# A nanobody against the ribosomal silencing factor RsfS

A loop tyrosine is the landmark of this site on RsfS from an unclassified Sulfurovum. Beside it lie a stretch of β-sheet bearing two aspartates and a helical surface rich in hydrophobic residues. All structures and binding outcomes described here came from computational prediction, and none was tested experimentally.

Target sequence: METKLELIKKILDEKKAEDIESVDLSNIDYIAQKVVIASSLGGKHTDALYIHLKEALREHGEKFVATDETEDWIVADLGDIMIHIMTPQYRKIYTIEKFLEELKQSKREFI

Starting nanobody: EVQLVESGGGVVQPGGSLRLSCVASRISFSALDMAWYRQTPGNQRDWLATIRRDGTTYYADSVKGRFTVSRDNAKNTVYLQMNSLRPEDTALYYCRDLLTPYWGQGTLVTVSS

Folding the sequences together gives this model.
């Protein structure tokens, strides 16, 4: 069976998101165990990625608990997984890129 | 499930100072990067400052040198010290952890003579 994380990454990749990464936060007392972050090409692409992801997840019986939607940054809470879809420019402004780089340098989560 | 309560807003004259507080609950605060934002009517929230879990800080150019973000992990609180306030700083101020979509009600700052 395909995992929820694998489905999310597959949809984002099929819809041409870039720099798709996941971070394991299970060693931190956080409301989500994993974070998925992906870059969109622009605001309309951000919305398209979110819509496709929402529809695919609904078809697998999953619904977002909460979302915060802006033109260039969408955060969606799936309970155990937090999903970020944002432009590279917004990743830079909000320091998310630097945060992810530091986490990636400190551990290898996926294997 | 994350709860954020901002406080410390008020009315202040130009050149004045305010210190905002944000208490986060239902989450391990010491492990979080926290950020401050502000919003004027009809606009999206603008990022102001981030304080990382290790204490490293980042600021938007519009507030650099005037605002200072700090944290007290024992109190699950992040602070925004605002100095040399200007009328354009009038806004509703919010805190949030960077990774979740949850917002509090914000705290209103009005800078006027």
């Amino acid at each position: 069976m395909e995992t929820k994380l694998e489905l999310i990454k597959k949809i984002l990749d099929e819809k041409k998101a870039e720099d798709i990464e996941s971070v394991d936060l299970s060693n931190i007392d956080y409301i989500a165990q994993k974070v998925v972050i992906a870059s969109s090409l622009g605001g309309k692409h951000t919305d398209a990625l979110y819509i496709h992801l929402k529809e695919a997840l609904r078809e697998h019986g999953e619904k977002f608990v909460a979302t915060d939607e802006t033109e260039d940054w969408i955060v969606a809470d799936l309970g155990d997984i937090m999903i970020h879809i944002m432009t590279p420019q917004y990743r830079k402004i909000y320091t998310i890129e630097k945060f992810l780089e530091e986490l990636k340098q400190s551990k290898r989560e996926f294997i | 499930e994350v709860q954020l309560v901002e406080s410390g807003g008020g009315v202040v004259q130009p050149g004045g100072s305010l210190r905002l507080s944000c208490v986060a609950s239902r989450i391990s605060f010491s492990a979080l990067d926290m950020a401050w934002y502000r919003q004027t009517p009809g606009n999206q929230r603008d990022w102001l400052a981030t304080i990382r879990r290790d204490g490293t800080t980042y600021y938007a150019d519009s507030v650099k040198g005037r605002f200072t973000v700090s944290r007290d992990n024992a109190k699950n609180t992040v602070y925004l010290q605002m100095n040399s306030l200007r009328p354009e700083d009038t806004a509703l101020y919010y805190c949030r952890d960077l990774l979740t979509p949850y917002w509090g009600q914000g705290t209103l700052v009005t800078v006027s003579s």

Residues are numbered sequentially along each chain, rather than by an antibody scheme. Every mutation was made in the nanobody, and each design was compared with its parent, the best design up to that point. The parent changed only where stated.

## L32W+R96Y

In CDR1, Leu32 rested against the target's Tyr30, while Arg96 in CDR3 formed a salt bridge with the target's Asp68. Replacing both with aromatics was predicted to diminish binding. No reliable pose emerged. Tyrosine cannot supply arginine's charge, and tryptophan may have crowded the loop, but the two effects could not be separated.

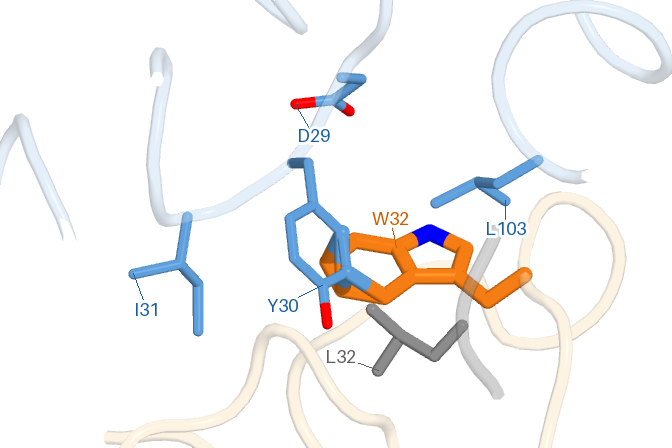
L32W near target Asp29, Tyr30, Ile31 and Leu103, with the old side chain gray, the new one orange and target residues blue. The close-ups each come from a single predicted structure, whose polar contacts are dashed; the description keeps to bonds found in a majority of the models.

## D97T

Asp97 in CDR3 lay against the target's Tyr30 and hydrogen-bonded to it. Threonine here was expected to reduce affinity. The complex could not be modelled with confidence, perhaps because a branched, neutral side chain suited this loop position less well than a carboxylate.

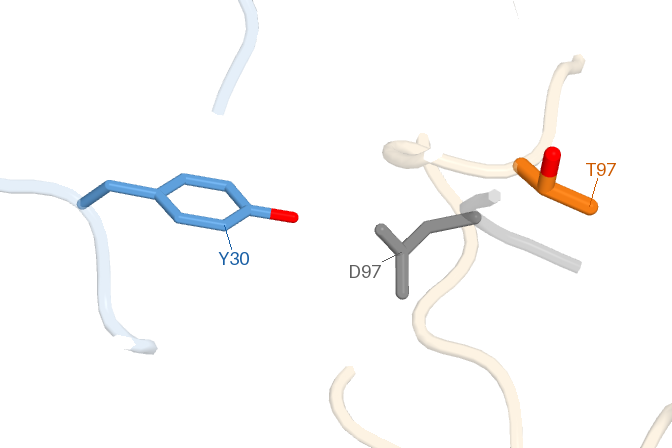
D97T beside target Tyr30.

## A31N+R53F

Ala31 in CDR1 only grazed the target's Ile28, and Arg53 in CDR2 leaned on the target's Phe99. Together, the mutations were predicted to boost binding, and this design became the parent.

Asn31 hydrogen-bonded to the target's Asp29 backbone and Lys107, and touched its Tyr30 and Leu103. Phe53 lay along the target helix at Glu102, Leu103 and Ser106. Elsewhere, the nanobody's Arg52 gained a bond to the backbone of target Phe99, while its Asp97 lost the bond to target Tyr30. The amide's added reach and the ring's hydrophobic face could each have helped.

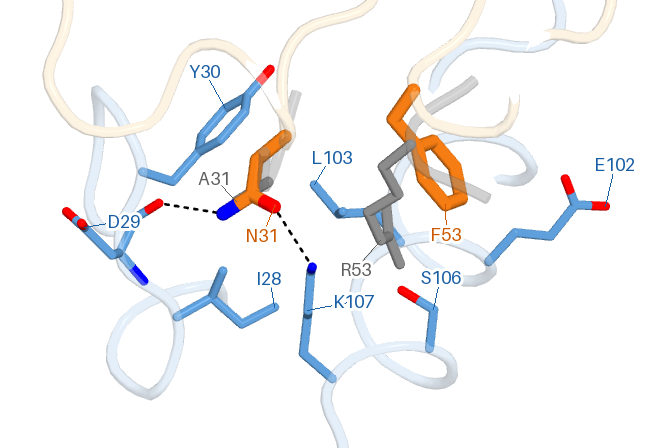
R53F and A31N among target Ile28, Asp29, Tyr30, Glu102, Leu103, Ser106 and Lys107.

## R96T+Y102Q

Arg96 paired with the target's Asp68, and Tyr102 in CDR3 covered the target's Ala66 and Asp77, hydrogen-bonding to the latter. A large reduction in affinity was expected from this pair. The model found no dependable pose. Giving up both a charge and a ring probably weakened the hold on the sheet.

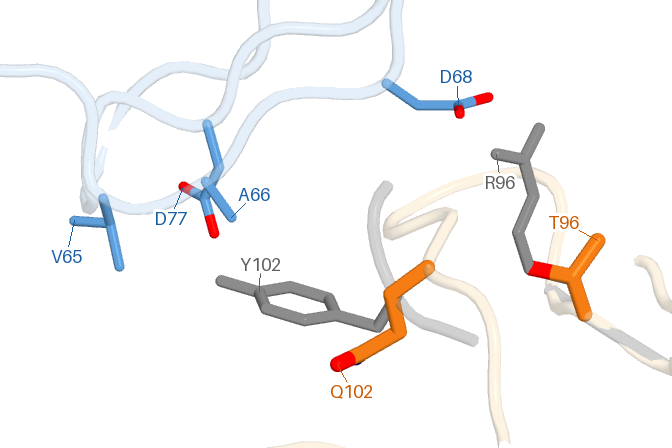
Y102Q and R96T laid onto the earlier design's pose, near target Val65, Ala66, Asp68 and Asp77.

## L32I+L99M

Leu32 touched the target's Tyr30, and Leu99 in CDR3 nestled among the target's Tyr30, His84, Ile96 and Leu100. The design was predicted to diminish binding. Met99 kept the backbone hydrogen bond to target His84 and met target Ile96 and Phe99, while Ile32 only brushed that phenylalanine. Neither retained the tyrosine contact, suggesting that shape mattered as well as hydrophobicity.

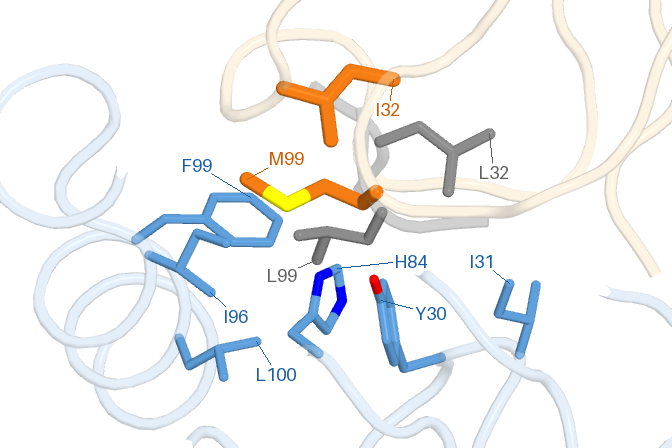
L99M and L32I with target Tyr30, Ile31, His84, Ile96, Phe99 and Leu100.

## F53S

Phe53 spanned the target's Glu102, Leu103 and Ser106. Shrinking it to serine was expected to reduce affinity. Ser53 made no lasting contact, and the nanobody's Asn31 lost its bond to the target backbone. A few contacts returned elsewhere, but apparently could not replace the ring.

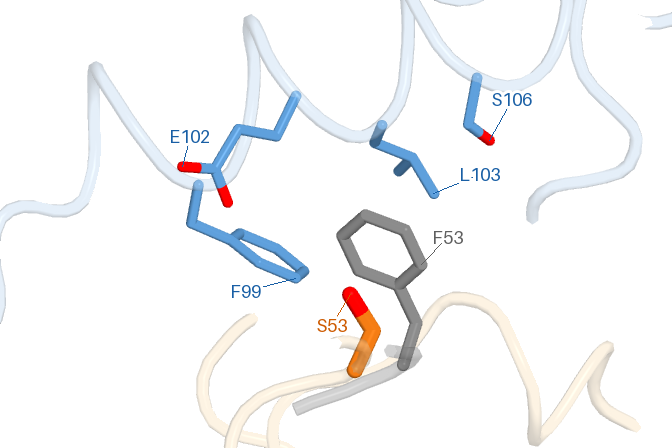
F53S facing target Phe99, Glu102, Leu103 and Ser106.

## L32I+R52W

Leu32 sat against the target's Tyr30. Arg52 in CDR2 contacted the target's Phe99, bonded to its backbone and formed a salt bridge with target Glu102. Diminished binding was predicted for the combination. Ile32 kept the tyrosine contact this time, and Trp52 lay across target Lys98, Phe99 and Glu102 without either polar interaction. Their loss was a plausible cost, though neither mutation was tested alone.

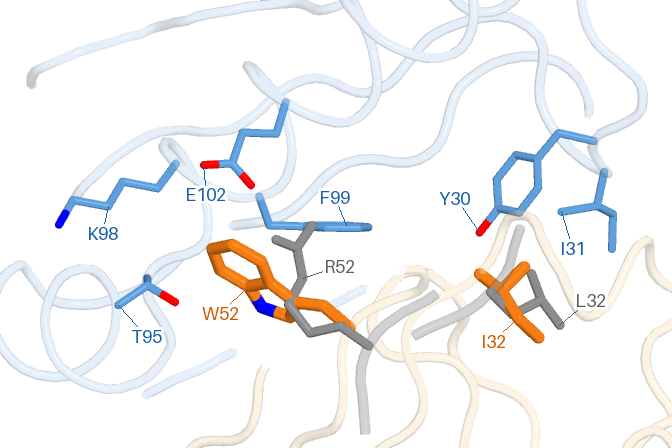
R52W and L32I near target Tyr30, Ile31, Lys98, Phe99 and Glu102.

## R26I+F53Y

Arg26 in CDR1 had no stable target contact, whereas Phe53 rested on the target's Glu102, Leu103 and Ser106. These mutations were expected to reduce affinity. The pose shifted, neither new residue held a contact, and the nanobody's Asn31 and Arg52 lost their bonds to the target backbone. The added hydroxyl may have fitted poorly, but R26I could also have contributed.

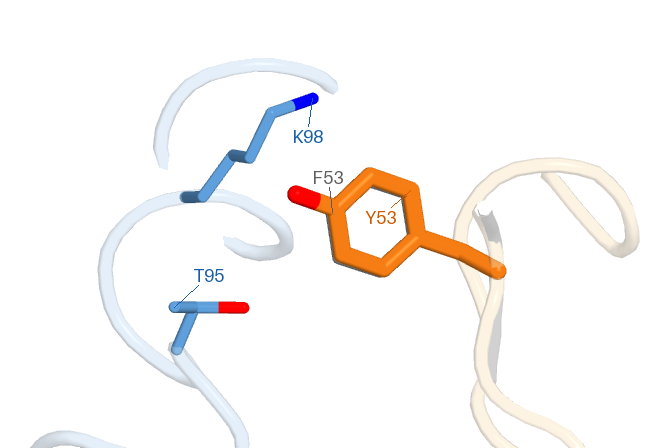
F53Y with the old binder laid onto the new pose, showing target Thr95 and Lys98.

## P101S

Pro101 in CDR3 sat on the target's sheet, touching Ala66, Thr67, Asp68, Val75, Asp77 and Met82. Serine was predicted to diminish binding sharply. No trustworthy pose remained. Proline probably both filled this patch with its nonpolar ring and stiffened CDR3, and serine would do neither.

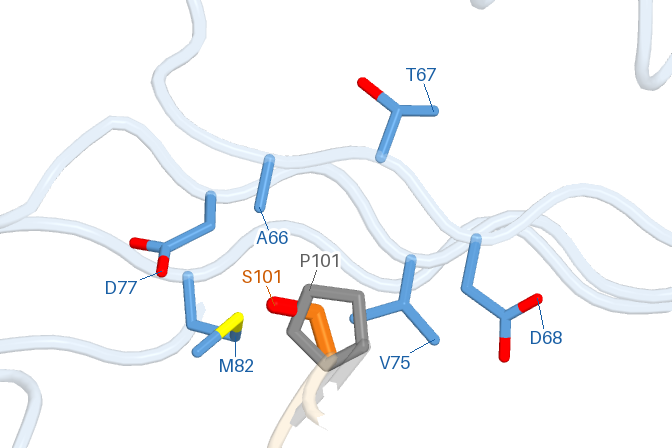
P101S over target Ala66, Thr67, Asp68, Val75, Asp77 and Met82.

## R52Y+T100V

Arg52 engaged the target's Phe99 and Glu102, and Thr100 in CDR3 touched the target's Ile31 and Met82. This design was expected to reduce affinity greatly. Its placement was too uncertain to interpret. Like tryptophan, tyrosine could not form the salt bridge, although the hydroxyl lost in T100V may also have mattered.

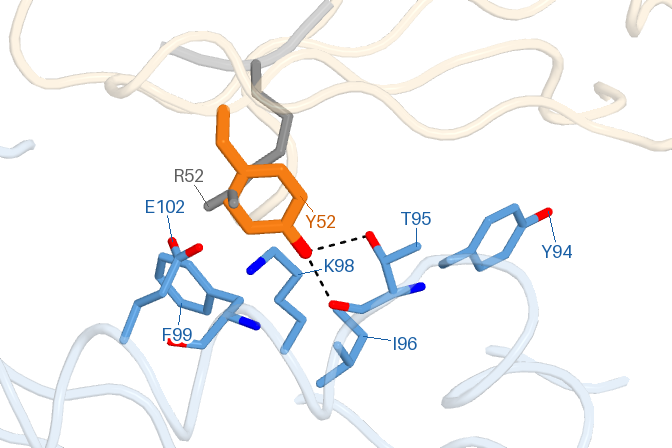
R52Y near target Tyr94, Thr95, Ile96, Lys98, Phe99 and Glu102.

## D33T

Asp33 in CDR1 made only glancing contact with the target's Phe99. Threonine was expected to enhance affinity, so it joined A31N and R53F in a new parent.

Thr33 itself made no persistent contact. The nanobody's Asp97 regained its bond to target Tyr30 and its Leu98 reached target Tyr94, while its Arg52 lost the backbone bond. The benefit seemed indirect, perhaps from removing a charge beside a hydrophobic surface or from settling the neighboring loops.

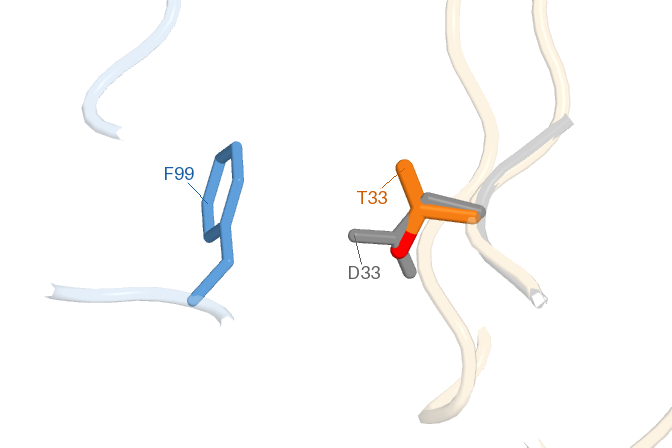
D33T near target Phe99.

## S28N

Ser28 in CDR1 touched the target's Asp29. Asparagine left predicted binding essentially unchanged, and the parent was retained. Asn28 made the same contact, suggesting that either small polar residue would serve.

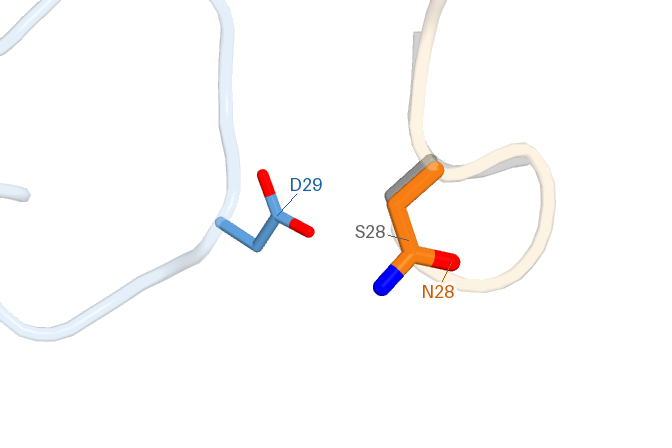
S28N beside target Asp29.

## F53V

In this parent, Phe53 lay on the target's Glu102 and Leu103. With valine, affinity was expected to fall steeply. The model gave no convincing pose. Although hydrophobic, valine was probably too short to cover the helix as the ring had.

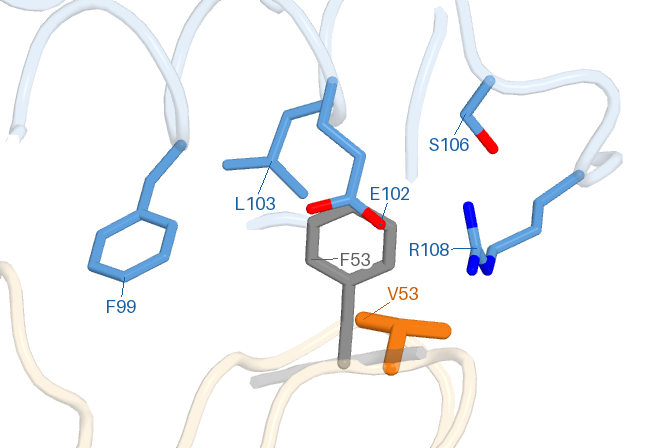
F53V near target Phe99, Glu102, Leu103, Ser106 and Arg108.

## L32Y+L99H

Both leucines touched the target's Tyr30, and Leu99 also reached the target's His84, Ile96 and Leu100. The two substitutions were predicted to diminish binding severely. No pose could be assigned reliably. Rigid, more polar rings may have been a poor match for surfaces that had accommodated aliphatic side chains.

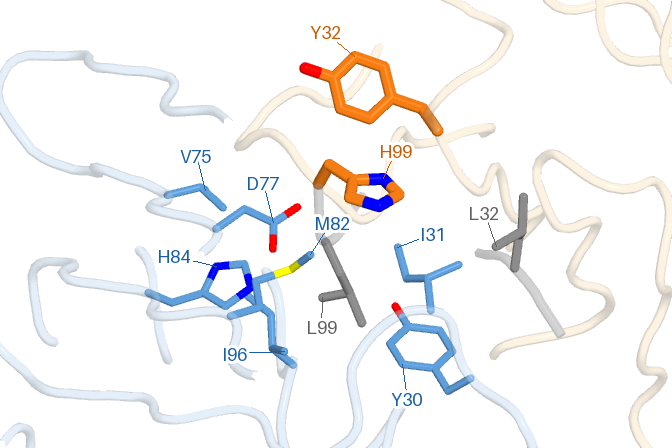
L99H and L32Y among target Tyr30, Ile31, Val75, Met82, His84 and Ile96.

## N31S+T100N

Asn31 touched the target's Ile28 and Leu103 and bonded to its Asp29 backbone, while Thr100 rested on the target's Met82. Affinity was expected to be greatly reduced. Ser31 held no contact, and Asn100 met target Ile31 in place of the methionine. Serine was probably too short to reach the loop, but either mutation could have been responsible.

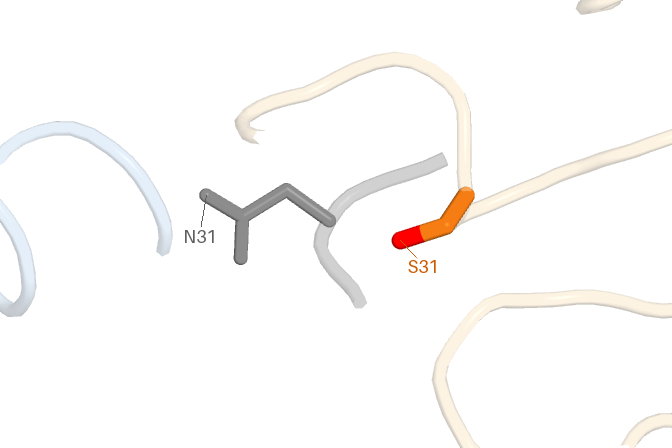
N31S with the old binder laid onto the new pose, where no target residue is close enough to be drawn.

## D54K

Asp54 in CDR2 had no consistent contact with the target. Reversing its charge was predicted to diminish binding substantially. Lys54 just skimmed the target's Ser106, so the contacts did not explain the result. Repulsion from the target's Lys107 and Arg108 was one possibility.

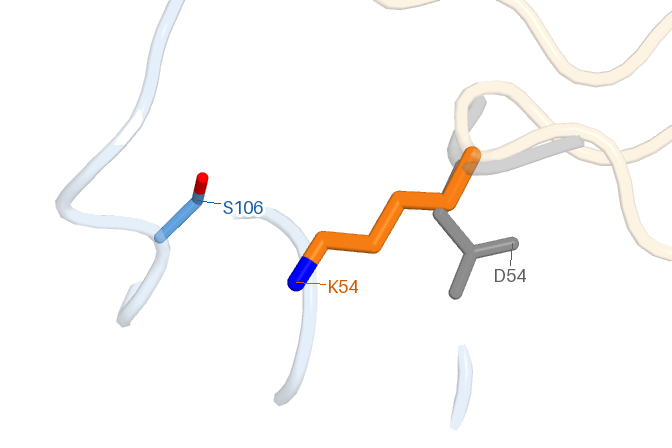
D54K near target Ser106.

## F53P

Phe53 covered the target's Glu102 and Leu103. For proline, the prediction was strongly diminished binding. Pro53 touched target Phe99 instead, and the nanobody's Leu98 lost its contact with that residue. The small ring likely fell short of the original patch and may have distorted CDR2.

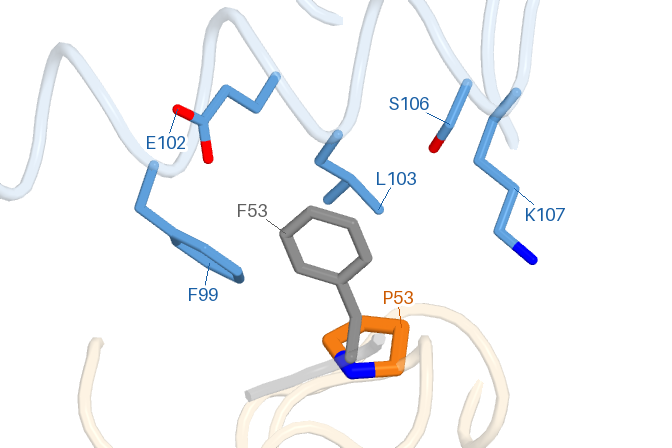
F53P near target Phe99, Glu102, Leu103, Ser106 and Lys107.

## F53D

Aspartate replaced the ring of Phe53, which had contacted the target's Glu102 and Leu103. The change was expected to reduce affinity. Asp53 made only faint contact with target Phe99 and Leu103, and the nanobody's Leu32 and Asp97 both let go of target Tyr30. A carboxylate probably sat poorly beside hydrophobic residues and a glutamate.

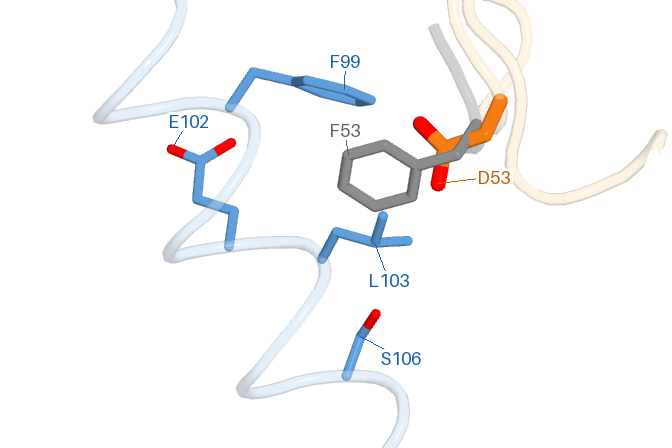
F53D facing target Phe99, Glu102, Leu103 and Ser106.

## Y58D+T100S

Tyr58 in CDR2 had no regular target contact in this parent, and Thr100 touched the target's Met82. Predicted affinity stayed about the same, and neither mutation was kept. Asp58 also stayed clear, while Ser100 lightly touched target Tyr30, Ile31, Val75 and Met82. The nanobody's Val2 gained a contact with target Ile31. Threonine's methyl group appeared dispensable, at least in this combination.

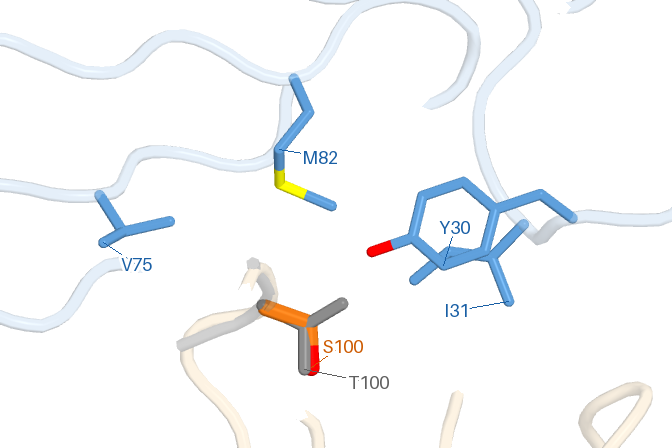
T100S among target Tyr30, Ile31, Val75 and Met82.

## What the predictions favor at this site

The best design carried A31N+D33T+R53F. It was expected to enhance affinity greatly over the starting nanobody, although its modelled interface was only moderately confident.

Final nanobody: EVQLVESGGGVVQPGGSLRLSCVASRISFSNLTMAWYRQTPGNQRDWLATIRFDGTTYYADSVKGRFTVSRDNAKNTVYLQMNSLRPEDTALYYCRDLLTPYWGQGTLVTVSS

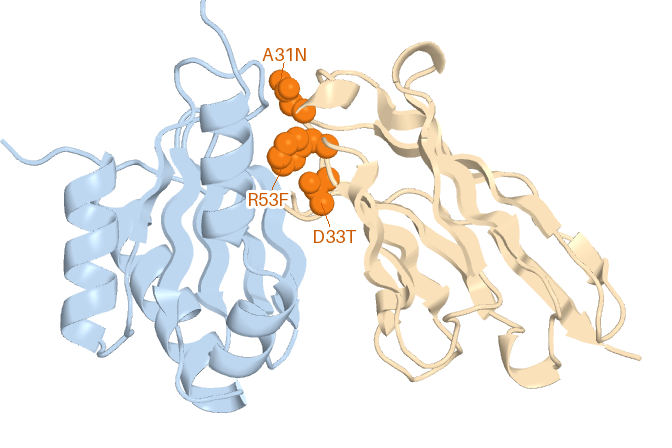
The whole final complex, with the target pale blue, the binder pale orange and side chains that differ from the start as orange spheres.

On the target's sheet, the predictions favored a compact, rigid nonpolar residue, the nanobody's Pro101. Around it, the nanobody's Arg96 and Trp103 engaged target Asp68, and its Tyr102 bonded to target Asp77. Only the proline's importance was tested on its own.

The target's loop was best served by Asp97, Leu32 and Leu99 of the nanobody around target Tyr30, with an amide at nanobody position 31 reaching the target's Asp29 backbone. The leucines and the amide were only ever changed alongside other residues, so their individual roles remained inferred.

Against the target's helix, the models preferred a plain aromatic ring at nanobody position 53, over target Leu103, and an arginine at 52 to pair with target Glu102. Nanobody position 33 did better with threonine than with aspartate. Positions 28, 58 and 100 showed some tolerance, with 100 accepting a small hydroxyl-bearing residue.

The predictions argued against small or acidic residues at nanobody position 53, lysine at 54, threonine at 97 and serine at 101. More tentatively, they disfavored bulky rings in place of the two leucines and the loss of either salt-bridging arginine.